# A minibinder for a Myrtoideae EF-hand protein

The target is an EF-hand domain-containing protein from Myrtoideae, or possibly one domain of it.

Target sequence: MAHSENEALNQVLALVEAFRAFDSDDDGQITSAELGGIMRSLGYNVSAQEVDAMMREADANRDGLLSVGEFLEMNTKDMDLGELASFLETATITSLHGVDIDVAVDVEDLRLIVQSLLQTQE

Starting binder sequence: SARAMIEFARRQLERAADILVMYYRVVRPKSEEERRKAKKKILKRLSNMLKLLKKLASPILSEEEMEEIEEIYEEYEEKLEEIIDNN

Here is the predicted structure of the unmutated complex.
């Protein structure tokens, strides 16, 4: 796997895993407090004021909750995702063959997330 | 290369474990029941990461090399259990 694909996958996986860990309801939405925890788990030293600014920028419907899509879009906007999307297309095909449905769903979710992010960048 | 994929998997498991330690410290379970629920979620998330990594690596790695990834997972699983059980 090429270095740029590996780095993009590494960053997207870190973002997804951090979001999923702190999404207490597993509903794909997080509060400002949860966003703070996510950012610190990823190694960022963020103040409450900085977290509030992130929420304002990303919370399109202004309900005080951040969706997984909004969070990922904000944190991937400068990333080149094209090669990763192609890699995940291949991995999804392989993962569906004779495999645990949970694993197949996880790879498909990742593929769909990356495809959505790529479309947003266009 | 196979070595590069194994090192990638190690990075992902280490990062996932670090995120889950931070999650545990933020949640700060106050009762044994809360601790058990948090532990269950944490171990499930790490296990799901292992499953994803094995799927991504399967076209590249031999069975012996896949066992290296499982051994790395077990190392981090034990580390997480120790942290949770001691605090």
């Amino acid at each position: 796997m090429a270095h740029s694909e590996n780095e993009a996958l590494n960053q997207v996986l870190a973002l997804v895993e951090a979001f999923r860990a702190f999404d207490s309801d597993d509903d794909g939405q997080i509060t400002s407090a949860e966003l703070g925890g996510i950012m610190r788990s990823l190694g960022y030293n963020v103040s409450a004021q900085e977290v509030d600014a992130m929420m304002r920028e990303a919370d399109a419907n202004r309900d005080g909750l951040l969706s997984v899509g909004e969070f990922l879009e904000m944190n991937t906007k400068d990333m080149d995702l094209g090669e990763l999307a192609s890699f995940l297309e291949t991995a999804t095909i392989t993962s569906l063959h004779g495999v645990d449905i949970d694993v197949a769903v996880d790879v498909e979710d990742l593929r769909l997330i990356v495809q959505s992010l790529l479309q947003t960048q266009e | 290369s196979a070595r590069a994929m194994i090192e990638f998997a190690r990075r992902q498991l280490e990062r996932a474990a670090d995120i889950l330690v931070m999650y545990y410290r933020v949640v700060r379970p106050k009762s044994e029941e809360e601790r058990r629920k948090a532990k269950k979620k944490i171990l499930k998330r790490l296990s799901n990461m292992l499953k994803l990594l094995k799927k991504l690596a399967s076209p590249i790695l031999s069975e012996e090399e896949m066992e290296e990834i499982e051994e790395i997972y077990e190392e981090y699983e034990e580390k997480l259990e120790e942290i949770i059980d001691n605090n």

Every structure and effect described here comes from a computer model of the interface, and none is measured.

## Positions along binder helices 1 and 2

The first candidate carries M49F, in helix 2 of the binder. The starting design, which is the first incumbent, cannot be placed reliably on the target, so Met49 has no assignable partners. The candidate is a poorer predicted binder. Its placement is also uncertain, and no contact explains why a rigid ring fares worse than flexible methionine.

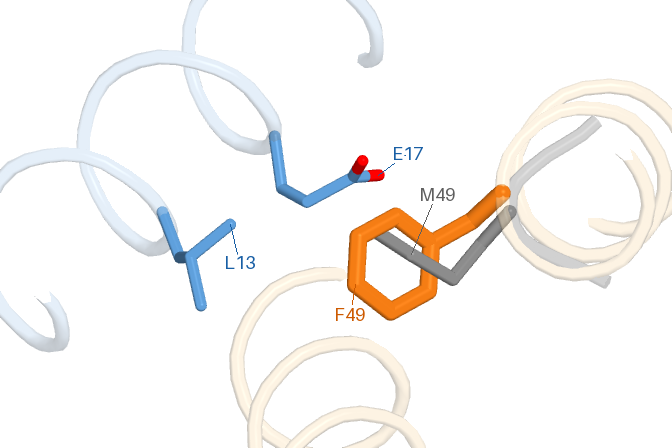
M49F near target Leu13 and Glu17, with the old binder laid onto the new pose, the old side chain gray, the new one orange and target residues blue. Dashes in these pictures mark polar contacts in a single prediction; the text counts only contacts that most of the models share.

R45H exchanges a long, positive side chain in helix 2, likewise without defined partners, for a shorter and mostly neutral ring. Predicted binding is reduced. The complex remains unresolved, so the loss cannot be assigned to either reach or charge.

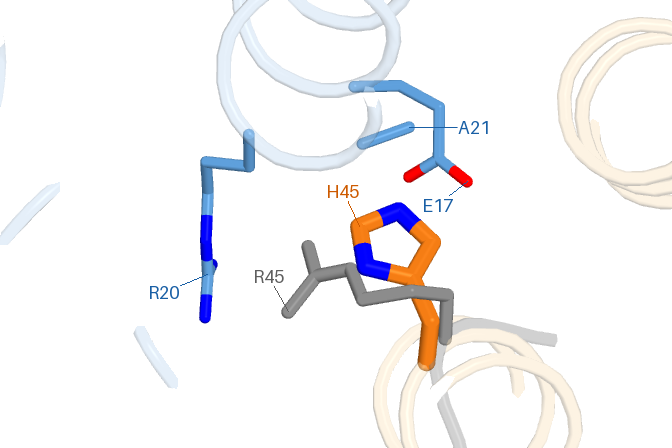
R45H with target Glu17, Arg20 and Ala21.

Farther along helix 2, L56M replaces a branched leucine, whose contacts are unknown, with unbranched methionine. This candidate is predicted to bind worse. Both residues are hydrophobic, and without a dependable model of the complex the difference goes unexplained.

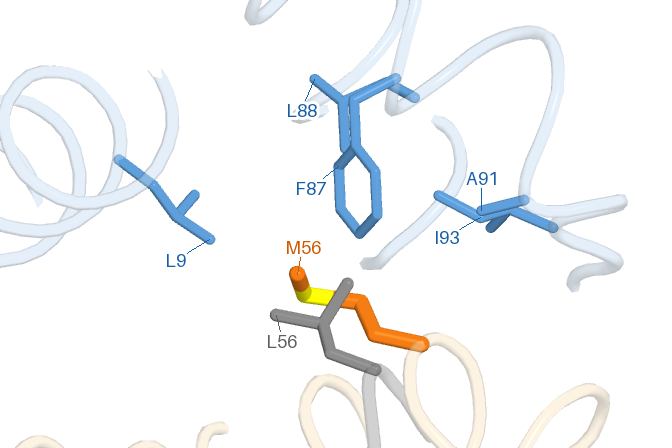
L56M with target Leu9, Phe87, Leu88, Ala91 and Ile93.

In helix 1, R15L puts a hydrophobic leucine in place of an arginine that has no established partner. The result is a poorer predicted binder. Leu15 has no trustworthy contacts either, which leaves the cause open.

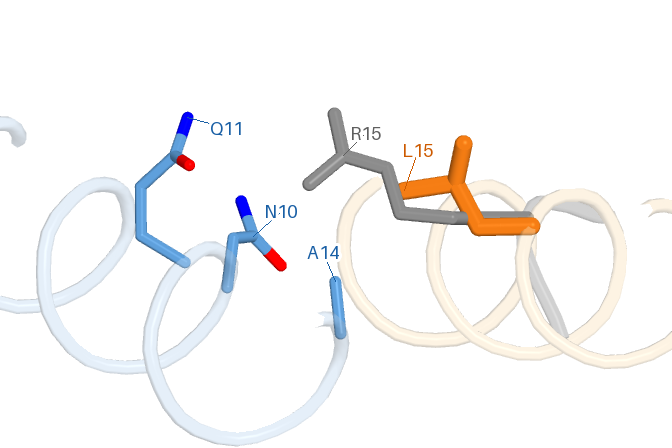
R15L with target Asn10, Gln11 and Ala14.

Y23N, also in helix 1, trades a large aromatic side chain of undetermined contacts for a small amide. Predicted binding is reduced, and the starting design remains the incumbent. The candidate finds no definite position on the target from which to read a reason.

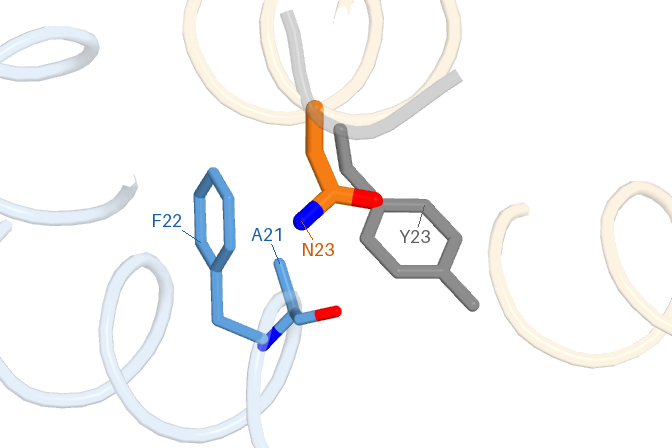
Y23N with target Ala21 and Phe22.

## Binder positions 22 and 55

M22D places a short, negative aspartate in helix 1, where Met22 has no reliably modelled contacts. The candidate is predicted to bind far better and becomes the incumbent. The binder now takes a defined position, in which Asp22 rests against target Ser41 and forms a hydrogen bond with it. A carboxylate is a good acceptor for a serine hydroxyl, and this directional interaction plausibly helps fix the helix in one register, as methionine would be less able to do.

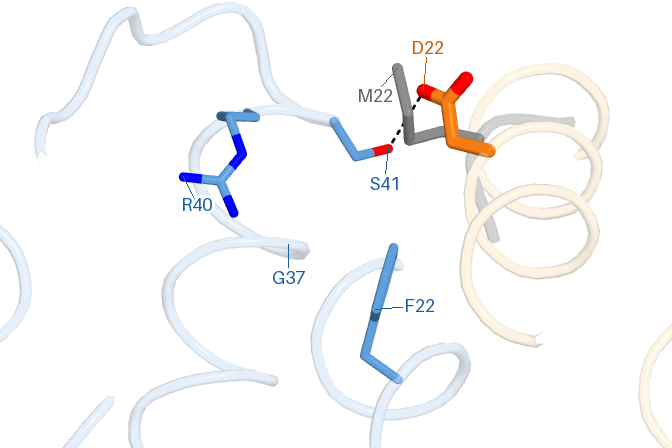
M22D with target Phe22, Gly37, Arg40 and Ser41.

With Asp22 in place, K55S shortens a helix 2 lysine that lies against target Val99, Asp106 and Val107 and forms a salt bridge with that aspartate. Predicted binding is greatly improved, and the incumbent now carries M22D/K55S. Ser55 hydrogen bonds to target Ser95 and touches target Val103, while binder Leu52 gains contact with target Leu110. The smaller residue may let helix 2 settle more snugly against this largely hydrophobic patch. An exposed salt bridge competes with water and can be worth less than a close fit.

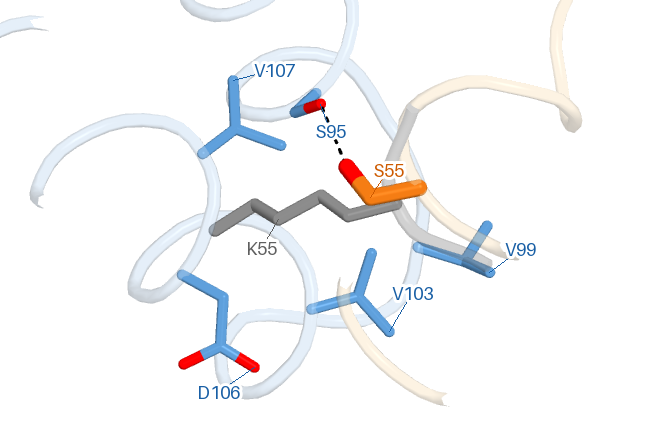
K55S with target Ser95, Val99, Val103, Asp106 and Val107.

## The target surface from Asn10 to Phe22

In the incumbent, binder Tyr23 lies against target Ala21 and Phe22. Y23M substitutes a flexible hydrophobic chain for its ring. The candidate is a far poorer predicted binder and no longer has a reliable position on the target. Hydrophobic character alone seems insufficient here, perhaps because methionine lacks both the flat face and the hydroxyl of tyrosine.

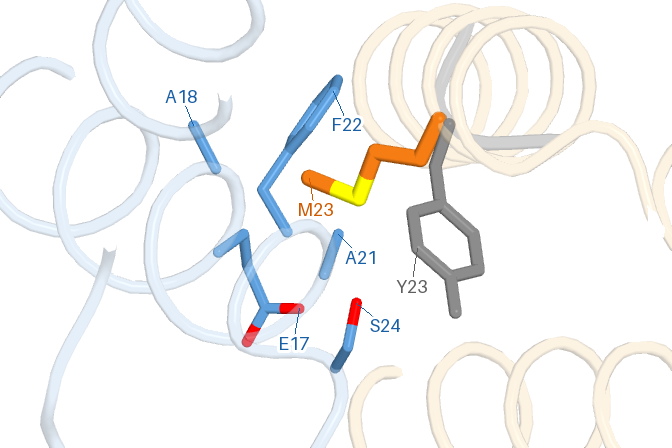
Y23M laid onto the earlier design's pose, with target Glu17, Ala18, Ala21, Phe22 and Ser24.

R45A cuts binder Arg45 back to a methyl group. The arginine forms a salt bridge with target Glu17 and lies alongside target Arg20, despite their shared positive charge. Predicted binding falls steeply, and the arrangement of the complex becomes uncertain. The salt bridge and packing apparently outweigh any repulsion from Arg20. Histidine, which fares poorly here in the starting design, would also be a weak substitute for a long cation.

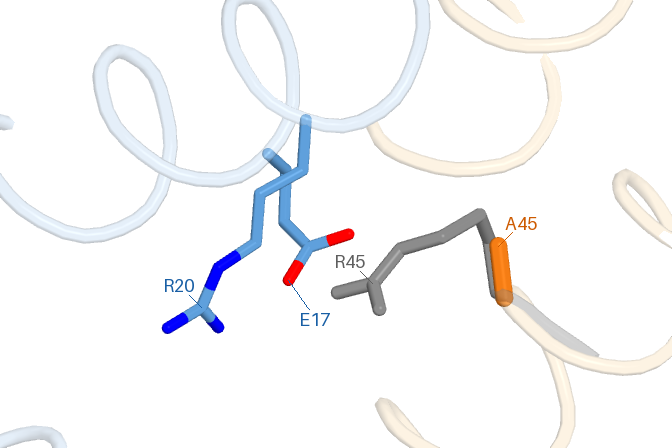
R45A laid onto the earlier design's pose, with target Glu17 and Arg20.

Binder Arg15 hydrogen bonds to both the backbone and the side chain of target Asn10, and stretches across target Leu13 and Ala14. R15K keeps the positive charge but replaces the guanidinium group with an amine. This candidate is predicted to bind far worse. Lys15 only grazes Ala14 and makes neither hydrogen bond. The site probably depends on arginine's broad, planar set of donors more than on its charge.

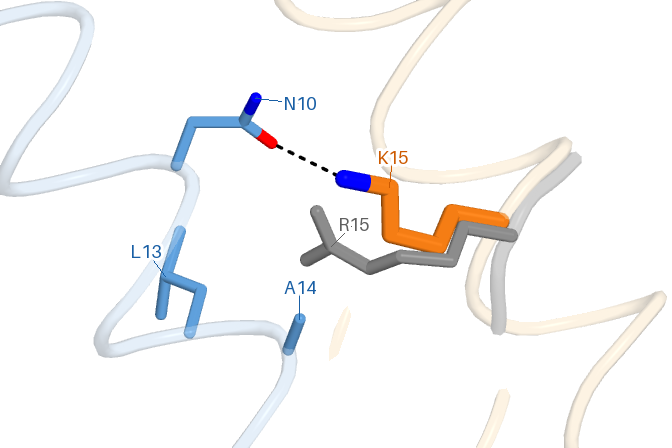
R15K with target Asn10, Leu13 and Ala14.

Y23T replaces the binder ring that covers target Ala21 and Phe22 with a small, branched residue bearing a hydroxyl. Predicted binding is sharply reduced, and the binder loses its defined placement. Threonine is presumably too short to fill the same space, and its hydroxyl sits much nearer the backbone. It is also a relatively poor helix former.

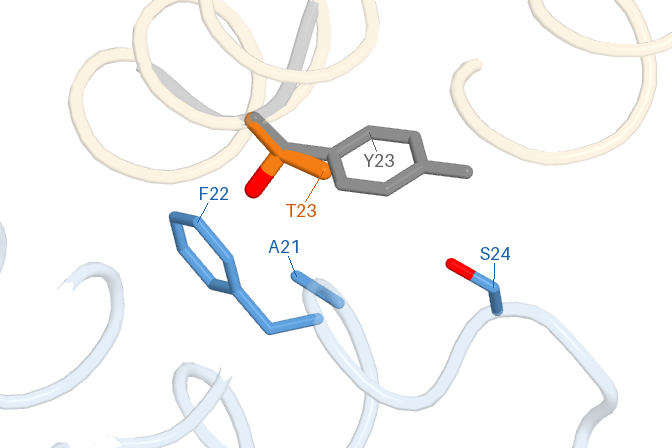
Y23T laid onto the earlier design's pose, with target Ala21, Phe22 and Ser24.

R15D reverses the charge and shortens the binder side chain that spans target Asn10, Leu13 and Ala14. The result is a much poorer predicted binder. Asp15 makes only a glancing contact with Asn10. Binder Gln12 gains packing against that asparagine, but the hydrogen bond from binder Asp22 to target Ser41 disappears, suggesting that the disturbance travels along helix 1.

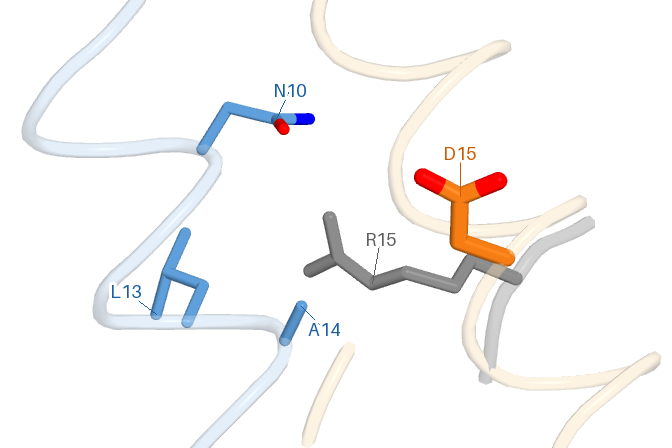
R15D with target Asn10, Leu13 and Ala14.

R15M offers the same three target residues a long, uncharged side chain in place of arginine. Predicted binding is reduced, though less severely than with lysine or aspartate. Met15 keeps the packing against Leu13 and Ala14 without the hydrogen bonds to Asn10. Binder Gln12 again comes against Asn10, while binder Phe8 loses touch with target Leu13. The series suggests that arginine supplies both nonpolar contact and hydrogen bonding, and that methionine replaces only the first.

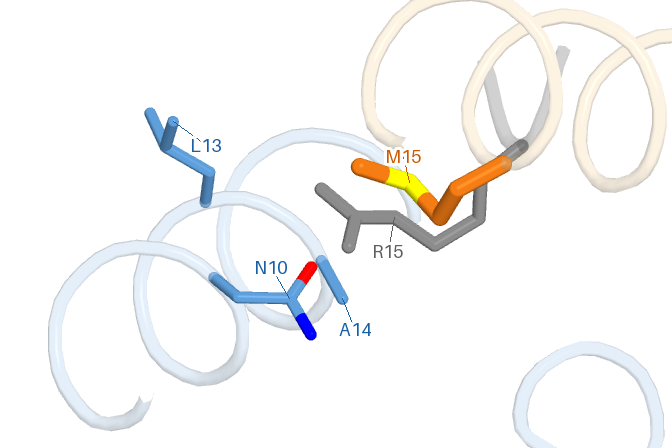
R15M with target Asn10, Leu13 and Ala14.

## The two ends of binder helix 1

Toward the end of helix 1, Val26 touches only target Phe22. V26F enlarges it to an aromatic ring. The candidate is a better predicted binder, and the change joins M22D/K55S in the incumbent. Phe26 retains the contact with Phe22 and also reaches Ala33 and Glu34 in another target helix. The gain probably comes from covering surface that valine is too short to reach.

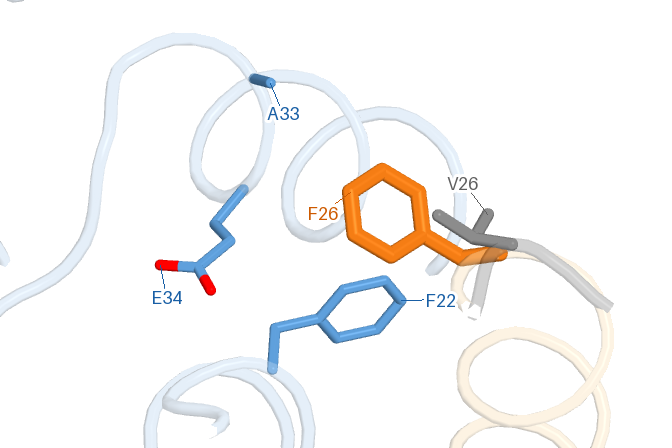
V26F with target Phe22, Ala33 and Glu34.

Near the other end, binder Phe8 sits against target Leu9, Asn10 and Leu13. F8W introduces a larger ring system that can donate a hydrogen bond. Predicted binding is essentially unchanged, so the incumbent keeps phenylalanine. Trp8 still touches both leucines and hydrogen bonds to target Asn6 and Asn10. Binder Lys51 gains contact with target Val103, and binder Ser55 recovers its bond to target Ser95, which is absent from the incumbent. However, binder Arg15 loses a bond to target Asn10, and binder Gln12 and Leu56 part from target Leu13 and Val107, respectively. The gains and losses appear to cancel.

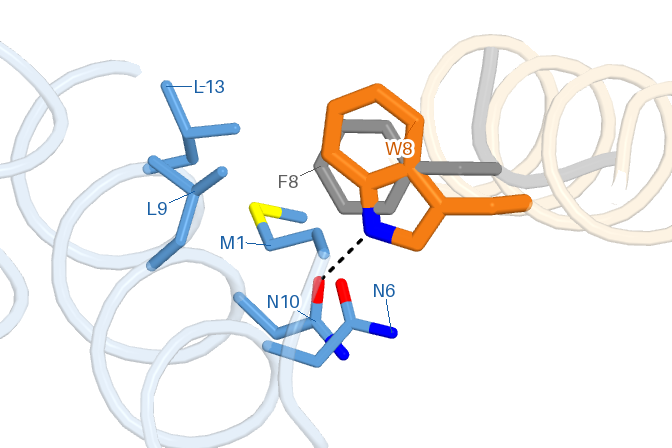
F8W with target Met1, Asn6, Leu9, Asn10 and Leu13.

## Around target Ala21

Binder Leu20, in helix 1, just brushes target Ala21. L20K gives this position a positive charge. The candidate is predicted to bind far worse and cannot be placed with any certainty. So slight a target contact does not explain the loss. Leucine may instead support the packing of the binder's own helices, where a charge would be costly to bury.

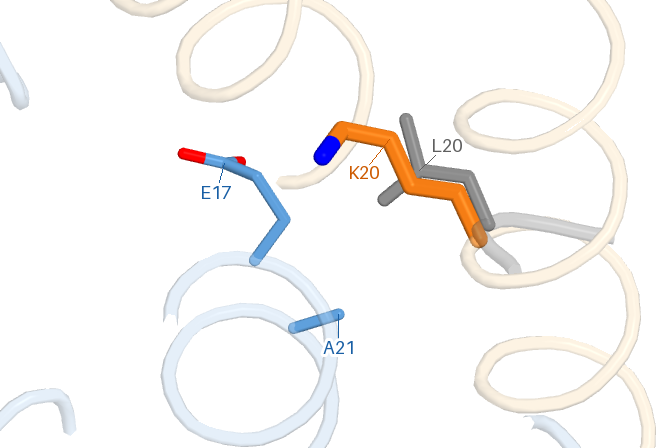
L20K laid onto the earlier design's pose, with target Glu17 and Ala21.

Y23F removes only the hydroxyl of binder Tyr23, keeping the ring that meets target Ala21 and Phe22. Predicted binding is greatly reduced, and the complex has no dependable arrangement. The hydroxyl therefore seems to matter, although the modelled contacts show no hydrogen bond from it to the target and do not reveal its role. Together with asparagine, methionine and threonine, this result points to a need for the whole tyrosine side chain.

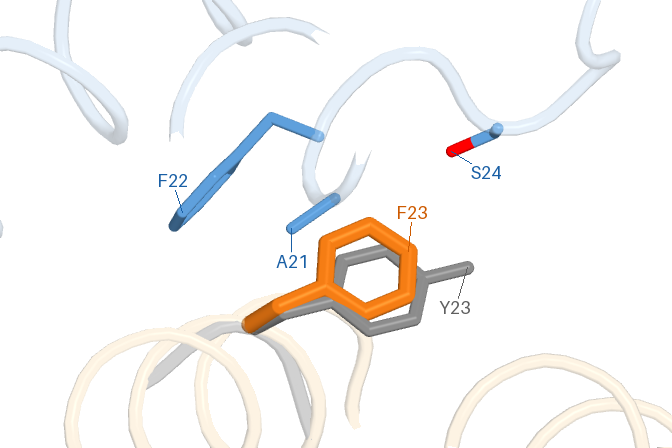
Y23F laid onto the earlier design's pose, with target Ala21, Phe22 and Ser24.

L20I keeps the size and hydrophobicity of the binder leucine that skims target Ala21, but moves its branch nearer the backbone. This makes a far poorer predicted binder. Ile20 has no consistent target partner, and binder Lys41 loses its hydrogen bond to the backbone of Ala21. Since lysine and isoleucine both fare badly, the particular shape of leucine may help hold neighboring interface residues in position.

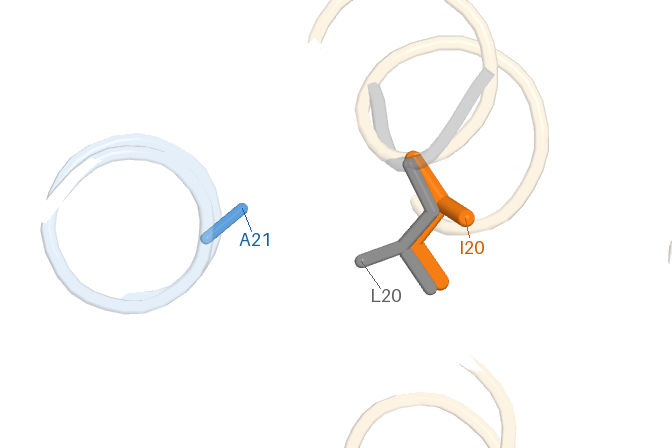
L20I with target Ala21.

## The interface as a whole

The best design overall carries M22D/V26F/K55S. It is predicted to bind far better than the starting design, and its interface is modelled with confidence.

Final binder sequence: SARAMIEFARRQLERAADILVDYYRFVRPKSEEERRKAKKKILKRLSNMLKLLKSLASPILSEEEMEEIEEIYEEYEEKLEEIIDNN

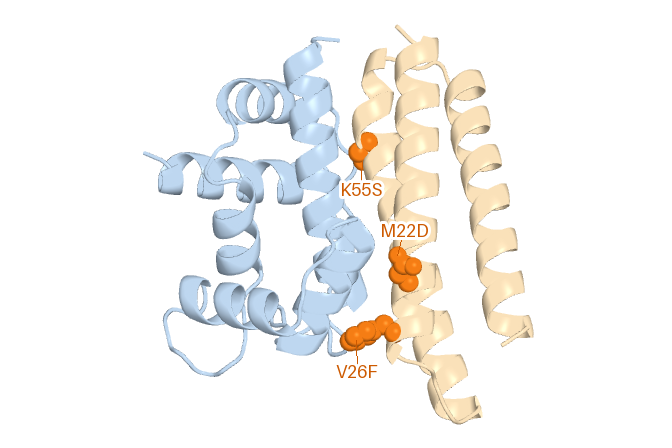
The whole final complex, with the target pale blue, the binder pale orange and the side chains changed by M22D/V26F/K55S as orange spheres.

In binder helix 1, the predictions favor aromatic packing at both ends and specific hydrogen bonds between them. Position 8 accepts phenylalanine or tryptophan against target Leu9 and Leu13. Binder Gln12 and Arg15 bond to target Asn10, and binder Ile19 covers target Ala18. Position 22 favors aspartate as a short acceptor for target Ser41, position 23 favors tyrosine against target Ala21 and Phe22, and position 26 favors a ring that reaches from target Phe22 to Ala33 and Glu34.

In helix 2, the predictions favor arginine at position 45, paired with target Glu17. Nearby, binder Lys41 bonds to the target backbone at Arg20, Ala21 and Asp23 and pairs with target Asp26, while binder Lys44 pairs with target Asp102, though neither lysine is tested by a change. Binder Met49 lies against target Glu17, and binder Leu52, Ser55 and Leu56 gather around target Val107, with small serine much preferred to lysine at position 55.

The predictions argue against shortening Arg45, giving up the hydrogen bonds of Arg15, or replacing Tyr23 or Leu20. Even the conservative changes R15K, Y23F and L20I carry large predicted costs, so at these binder positions the exact shape and polar groups of a side chain appear to count for more than its general chemical class.